User: The target is an IS630 family transposase from Sphaerochaeta.

Target sequence: MPDVAERMECTAEQLEALTKFANSRKFEKRLVDGTRMILGCAQGRRIKDIAKNLGVLPNAVIKWRERFKAYGMDGLYDELRPGSF

Starting minibinder: MNKKKLLKFIKKLAKKVYKYTGDKKMAAEFLEDMKENMPIFSAGRSTLKIMLRAHFDALLEAAKGDKKKRKKYKKLIKKMKKEAEDFLKEMAQ

In silico complex, binder last:
Amino acid sequence: MPDVAERMECTAEQLEALTKFANSRKFEKRLVDGTRMILGCAQGRRIKDIAKNLGVLPNAVIKWRERFKAYGMDGLYDELRPGSF
Amino acid sequence: MNKKKLLKFIKKLAKKVYKYTGDKKMAAEFLEDMKENMPIFSAGRSTLKIMLRAHFDALLEAAKGDKKKRKKYKKLIKKMKKEAEDFLKEMAQ
């Protein structure tokens, strides 16, 4: 079995949106961190390396990855809520 | 996504920003940012909501410490949310 993390699939539009959110200072830290975790997964980086690079727990990376796999961009939005839109 | 309808929607929102803020620069910055990001709104319907949420936060920050501005900008935000919900409903058909 390969030693590297499974590469997560993203559409070109999703990658562009994630890159915009990750690189802009106008977005909440929670969104920026979450999108950077997802981008690391899309790039095939190992969970432990993503976590170390961002200063988060590996379980956080897994949680964001699984939400994005299940819900796409809607998974990111749901993590931002304490309120509705 | 229908680019003509999306651009019309973005322009309509920018006009409301100017109407409520009286700030031509703020309205132009909103319009320019939303236009620049039109391609990503196809990534998922929530992408538009994420972008608008950031602009709503910026509006409220701009009104910080000014009770009259905060009340007026909250009213603007409420109208922009309704318009966005209607637009997304239309695009879902």

Advisor: The structures and binding effects discussed here come from a prediction model, so they are plausible estimates rather than measurements.

User: What does M51P+E85R do to the binder?

Advisor: It is predicted to be very harmful. Binder M51 originally rests against target F21 and F27, and binder E85 against target F85, but the new design cannot be placed reliably. Proline probably disrupts helix 3, though the two replacements are not separated.

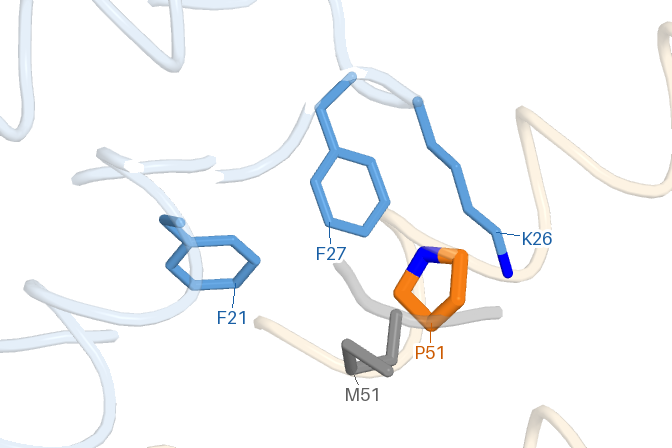
M51P with target F21, K26 and F27, showing the old side chain in gray, the new one in orange and target residues in blue. The close-ups each come from a single predicted structure, whose polar contacts are dashed; some don't hold up in repeat predictions, and the text doesn't count them.

User: How about K49D?

Advisor: Predicted binding is weaker, with no dependable binding position. Binder K49 lies along target Y77 and F85, and a short, charged aspartate is probably a poor substitute for its long carbon chain beside these rings.

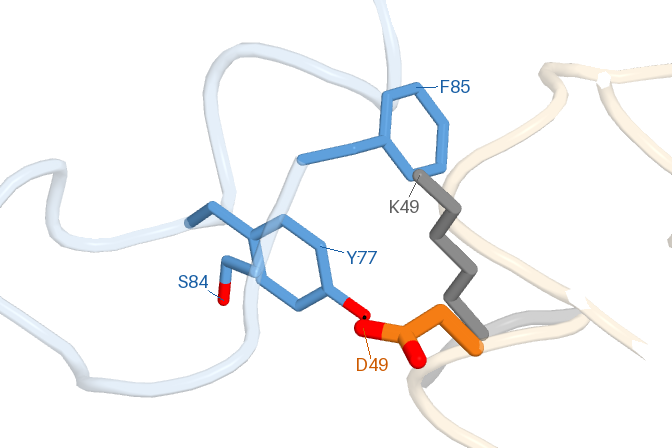
K49D with target Y77, S84 and F85.

User: And I40V+I50L?

Advisor: The predicted effect is negative. Binder I40 touches target E16, A17 and F21, while I50 nestles among target F21, F27, L31 and Y77. The new complex is too uncertain to read, but shortening one side chain or reshaping the other may spoil the fit.

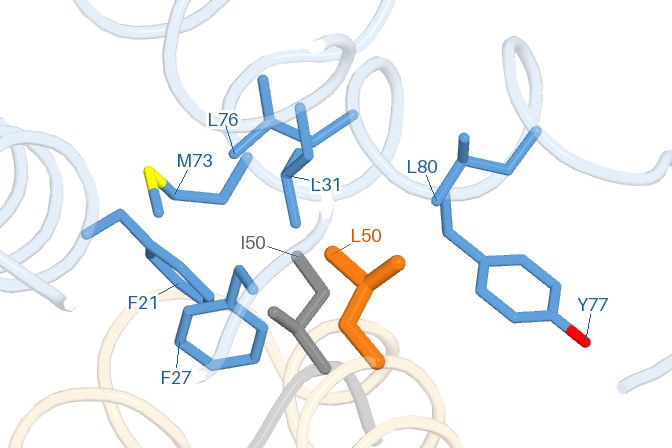
I50L with target F21, F27, L31, M73, L76, Y77 and L80.

User: What happens with T47V?

Advisor: It is predicted to be helpful, making this the best design so far. Binder residue 47 shifts from target F21 to M73, and binder I40 and M51 also leave F21. Valine keeps threonine's shape but trades its hydroxyl for a methyl, which plausibly suits this oily patch.

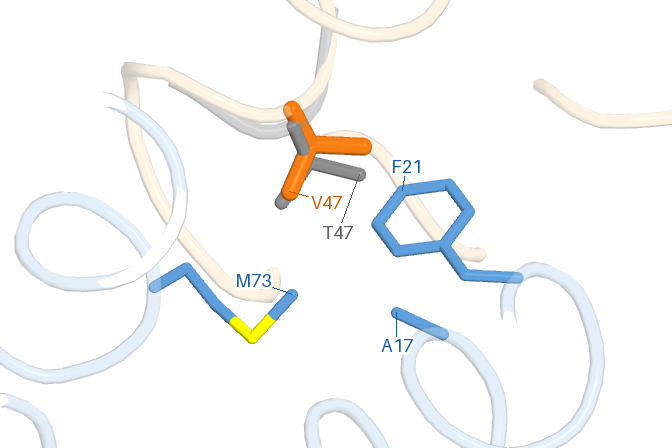
T47V with target A17, F21 and M73.

User: What if A43R+V47M+K81A is added to that?

Advisor: Predicted binding is much weaker. Beforehand, binder A43 meets target E13 and Q14, V47 meets target M73, and K81 meets target F85. No reliable arrangement emerges afterward, so the cause is unclear.

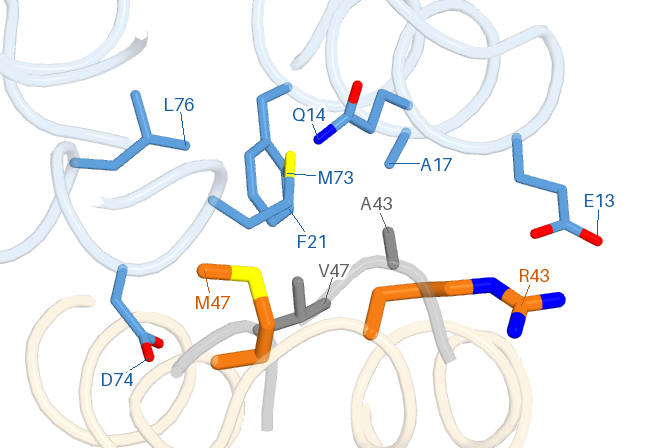
A43R+V47M with target E13, Q14, A17, F21, M73, D74 and L76.

User: What about L52P?

Advisor: The predicted effect is strongly negative, and the binder's placement becomes uncertain. Binder L52 leans on target F85 from helix 3. Proline lacks a backbone hydrogen bond donor and likely distorts the helix that carries much of the interface.

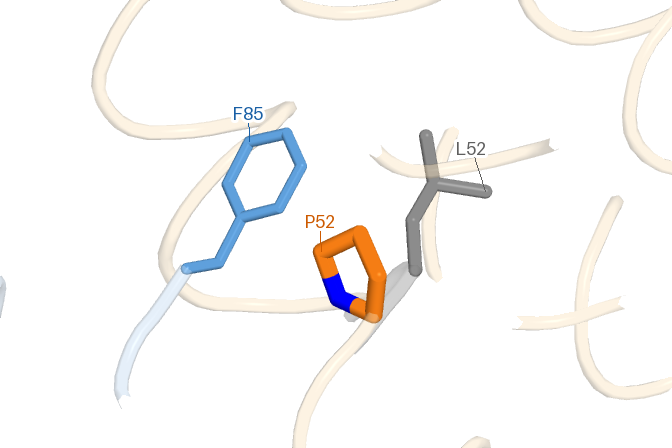
L52P with target F85.

User: How does I40M+K49H fare?

Advisor: It is predicted to be harmful. Binder M40 keeps target E16 and A17 and adds K20 and F21. However, binder H49 retains only target Y77, and both it and binder A84 lose target F85. Those losses may outweigh the gains.

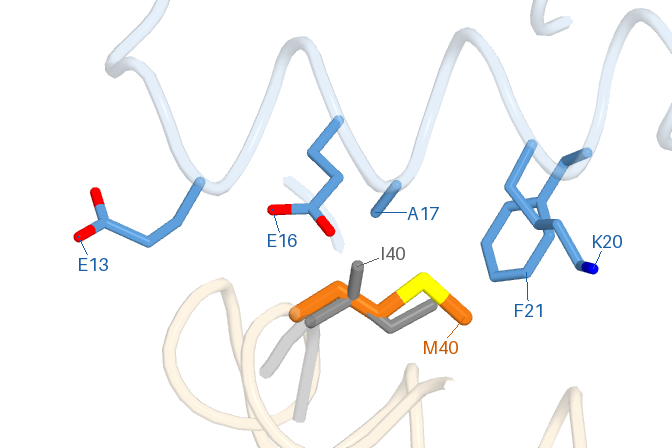
I40M with target E13, E16, A17, K20 and F21.

User: And I40V+K49M+M51N?

Advisor: Predicted binding is weaker. Binder V40 picks up target K20, but binder N37 loses its hydrogen bond there. Binder M49 and L52 lose target F85, and N51 trades contact with target F27 for a hydrogen bond to K26. Reduced coverage of the aromatic rings could be responsible.

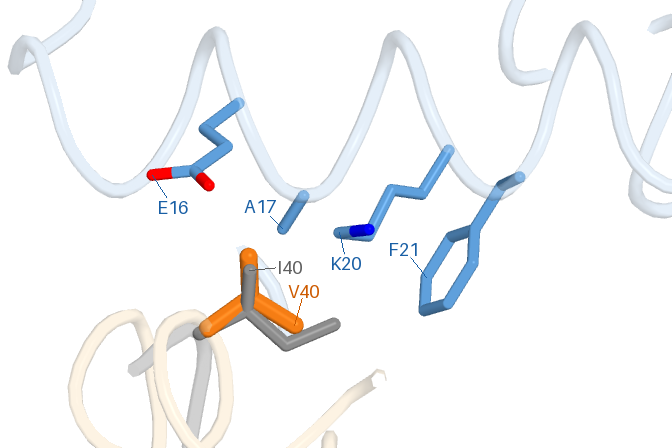
I40V with target E16, A17, K20 and F21.

User: What is the effect of E36Y+R45H+R53W?

Advisor: It is predicted to be very harmful. Binder R53 makes a salt bridge with target E28, hydrogen bonds to S84 and touches L80, whereas tryptophan merely grazes Y77. Binder Y36 has no lasting contact, H45 only brushes target D74, and binder L52, F56 and K81 lose target F85. Removing R53 is the likeliest cause, though it is not isolated.

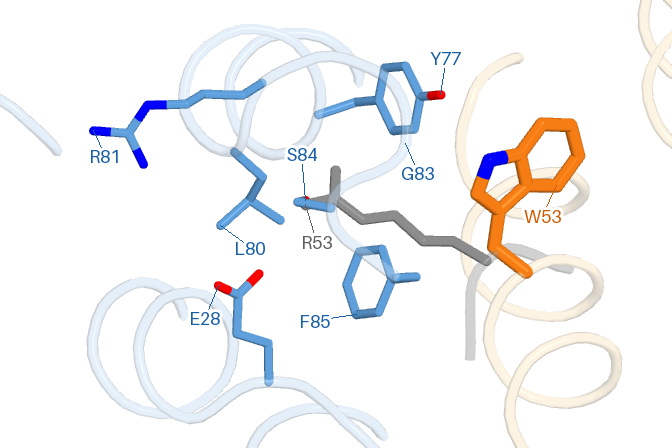
R53W with target E28, Y77, L80, R81, G83, S84 and F85.

User: What does V47M do alone?

Advisor: The predicted effect is strongly negative. Binder M47 keeps target M73 and adds F21, and binder R45 gains a backbone hydrogen bond to target D74, so the contacts do not explain the drop. The site may need a compact side chain.

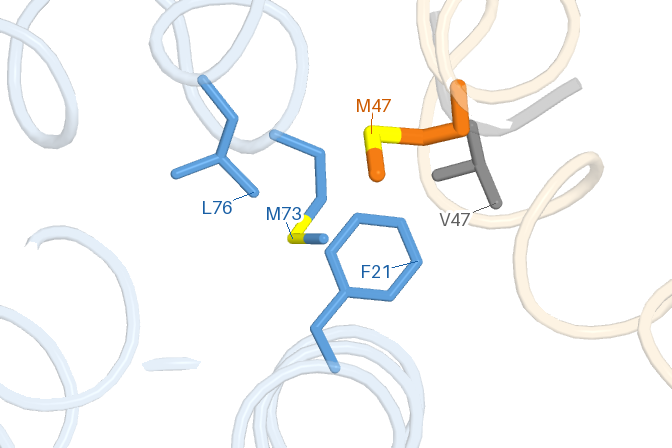
V47M with target F21, M73 and L76.

User: How about S46E?

Advisor: Predicted binding is weaker. Binder S46 hydrogen bonds to target D74 and touches Y77. Glutamate keeps the backbone hydrogen bond but loses the side-chain one, along with the Y77 contact. Its negative charge probably also sits poorly beside D74.

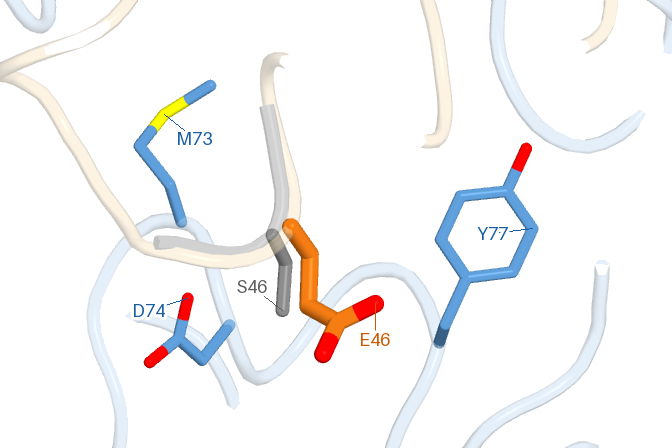
S46E with target M73, D74 and Y77.

User: And R45N?

Advisor: It is predicted to be harmless but no better, so it is not kept. Binder R45, in a loop, touches target D74, which asparagine hardly reaches. Elsewhere, binder I40 gains target K20 and R53 bonds to the backbone of target R81, while binder D57 nears the like-charged target E28. The loop contact seems dispensable.

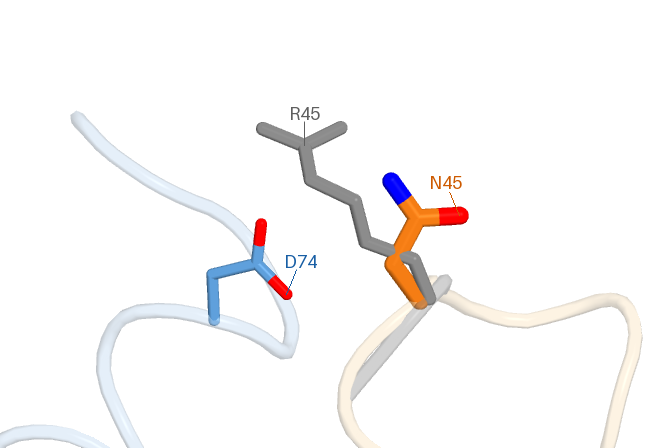
R45N with target D74.

User: What comes of K49L+D57L?

Advisor: The predicted effect is positive, and this becomes the best design so far. Binder L49 keeps target Y77 but loses F85. Binder D57 has no stable partner, whereas L57 meets target E28 and F85. Binder R53 also settles against target E28 and bonds to the L80 backbone, although binder I50 loses target F27, and L52 and K81 largely lose target F85. Swapping an acid near E28 for a nonpolar group may help, but the pair shares the credit.

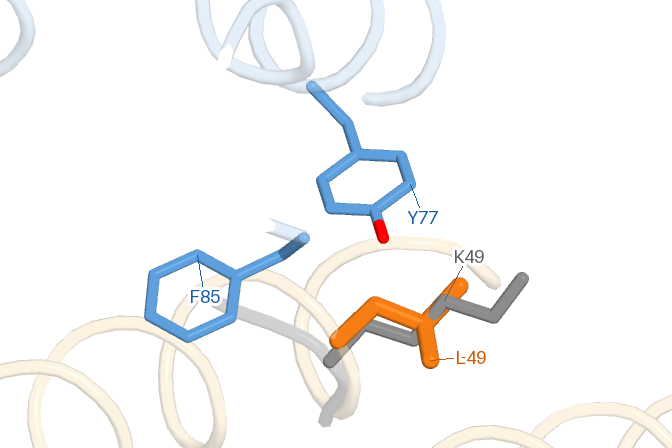
K49L with target Y77 and F85.

User: From there, what does I50F+A54P do?

Advisor: Predicted binding is much weaker. Binder F50 keeps target F21, L31 and Y77 and adds M73, L76 and L80, while P54 adds target K26 to F27. Yet binder I40, A43 and L57 lose target F21, M73 and E28, respectively. The ring may crowd the pocket, or proline may bend helix 3.

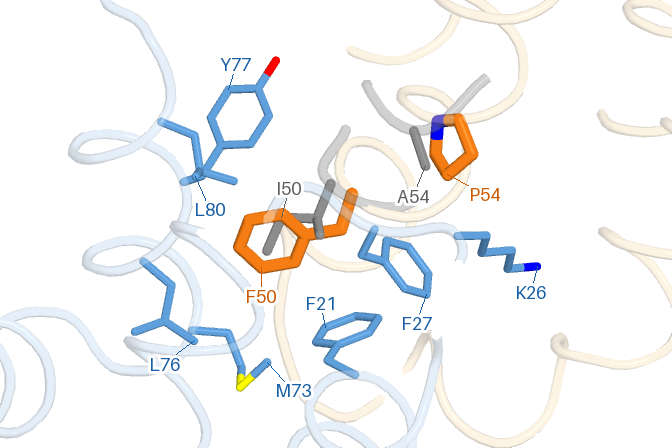
I50F+A54P with target F21, K26, F27, M73, L76, Y77 and L80.

User: What about A43H+I50A+K81M?

Advisor: It is predicted to be very harmful, leaving no trustworthy complex. Beforehand, binder A43 touches target E13, Q14 and M73, and K81 only skims target Y77 and F85. Alanine at 50 probably leaves a hole among target F21, L31 and Y77, though the other replacements may contribute.

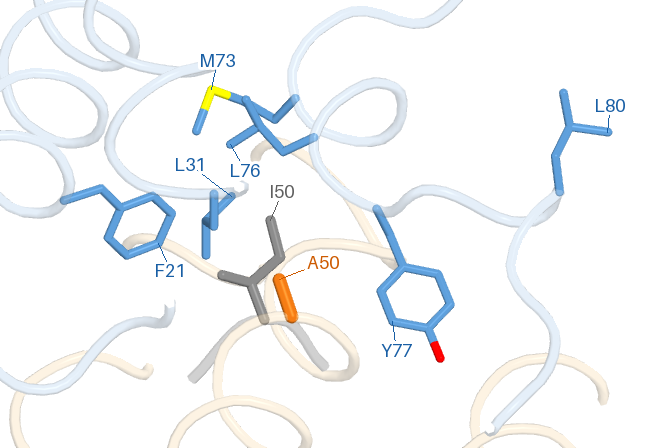
I50A with target F21, L31, M73, L76, Y77 and L80.

User: And I40V+A43S?

Advisor: The predicted effect is negative. Binder V40 exchanges target F21 for K20, and S43 keeps target E13 and Q14 but loses M73. Both retreat from hydrophobic partners, which may account for the result.

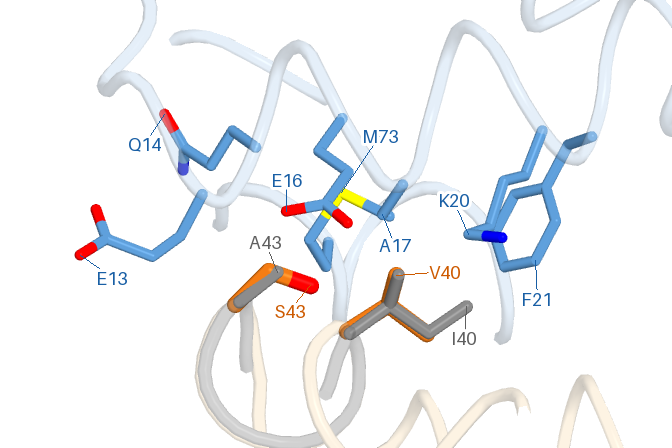
I40V+A43S with target E13, Q14, E16, A17, K20, F21 and M73.

User: How does N37I+L57Q turn out?

Advisor: Predicted binding is weaker. Binder Q57 keeps leucine's partners and adds a hydrogen bond to target E28. However, I37 loses asparagine's hydrogen bond to target K20, which instead forms a salt bridge with binder E36. Binder I40, A43 and S46 also lose target F21, M73 and Y77, respectively. The new polar bonds apparently do not compensate.

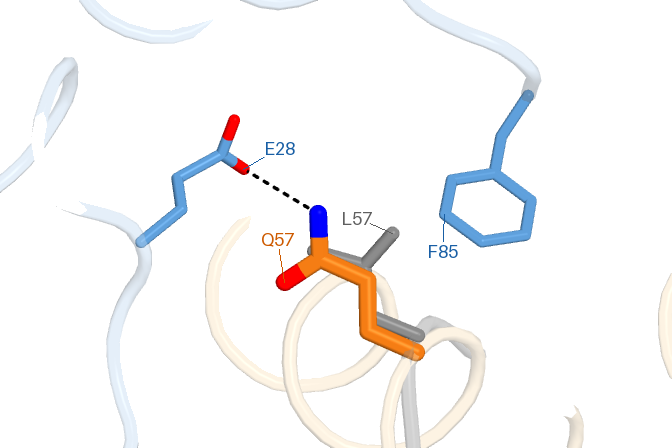
L57Q with target E28 and F85.

User: What does A43Y+M51Y+F56M do?

Advisor: It is predicted to be helpful, and it becomes the best design so far. Binder Y43 keeps target E13, gives up Q14 and M73, and hydrogen bonds to E16. Binder Y51 extends from target F27 to F21 and K26, while M56 stays on target F85. Binder V47 gains target F21 and I50 regains F27, although I40 loses F21 and I50 loses L31. The tyrosines' hydrogen bonding and broad surfaces may explain the gain, but no replacement is isolated.

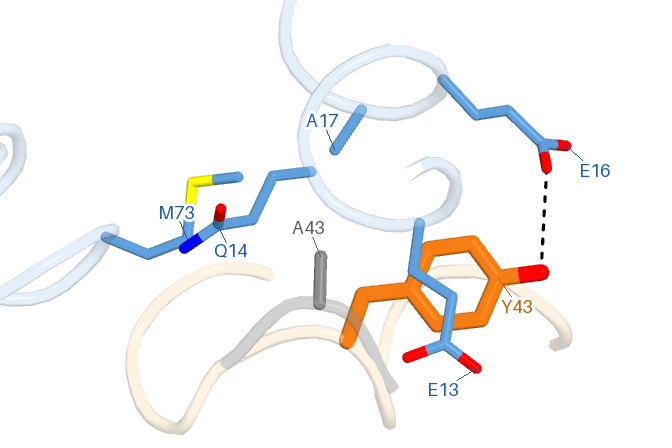
A43Y with target E13, Q14, E16, A17 and M73.

User: Which design is best overall, and what does this target want?

Advisor: The best carries A43Y+T47V+K49L+M51Y+F56M+D57L. Its predicted binding is far stronger than the start's, and its interface is modelled with confidence.

Final sequence: MNKKKLLKFIKKLAKKVYKYTGDKKMAAEFLEDMKENMPIFSYGRSVLLIYLRAHMLALLEAAKGDKKKRKKYKKLIKKMKKEAEDFLKEMAQ

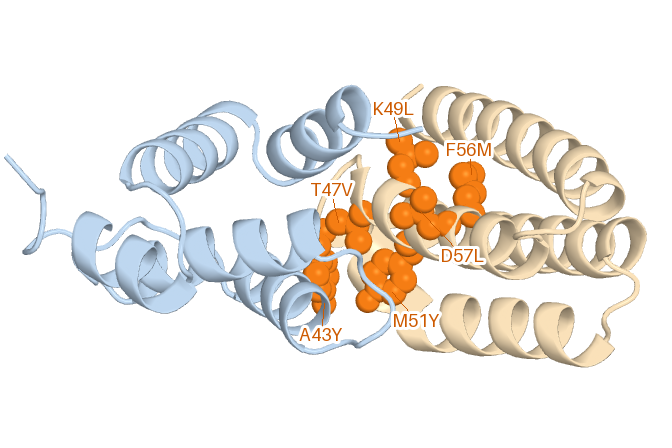
The whole final complex, with the target in pale blue, the binder in pale orange and side chains that differ from the start as orange spheres.

The predictions favor an unbroken helix 3 that lays well-fitted nonpolar side chains over the target's hydrophobic surface. Compact binder V47 covers target F21 and M73, I50 sits among target F21, F27 and Y77, and aromatic Y51 spans target F21, K26 and F27. Binder L49 covers target Y77, while M56, L57 and L60 meet target F85. On helix 2, binder I40 fits against target E16, A17 and K20.

Around this core, they favor matched polar partners: binder D33 with target K26, N37 with target K20, Y43 with target E16, small S46 with target D74, and R53 with target E28 and the L80 backbone.

They disfavor proline in helix 3, methionine at binder position 47, and acidic residues at 46, 49 and possibly 57. Every design that alters I40, I50 or R53 is also predicted to bind more weakly, though those replacements always come with others. Extra contacts alone do not ensure stronger predicted binding.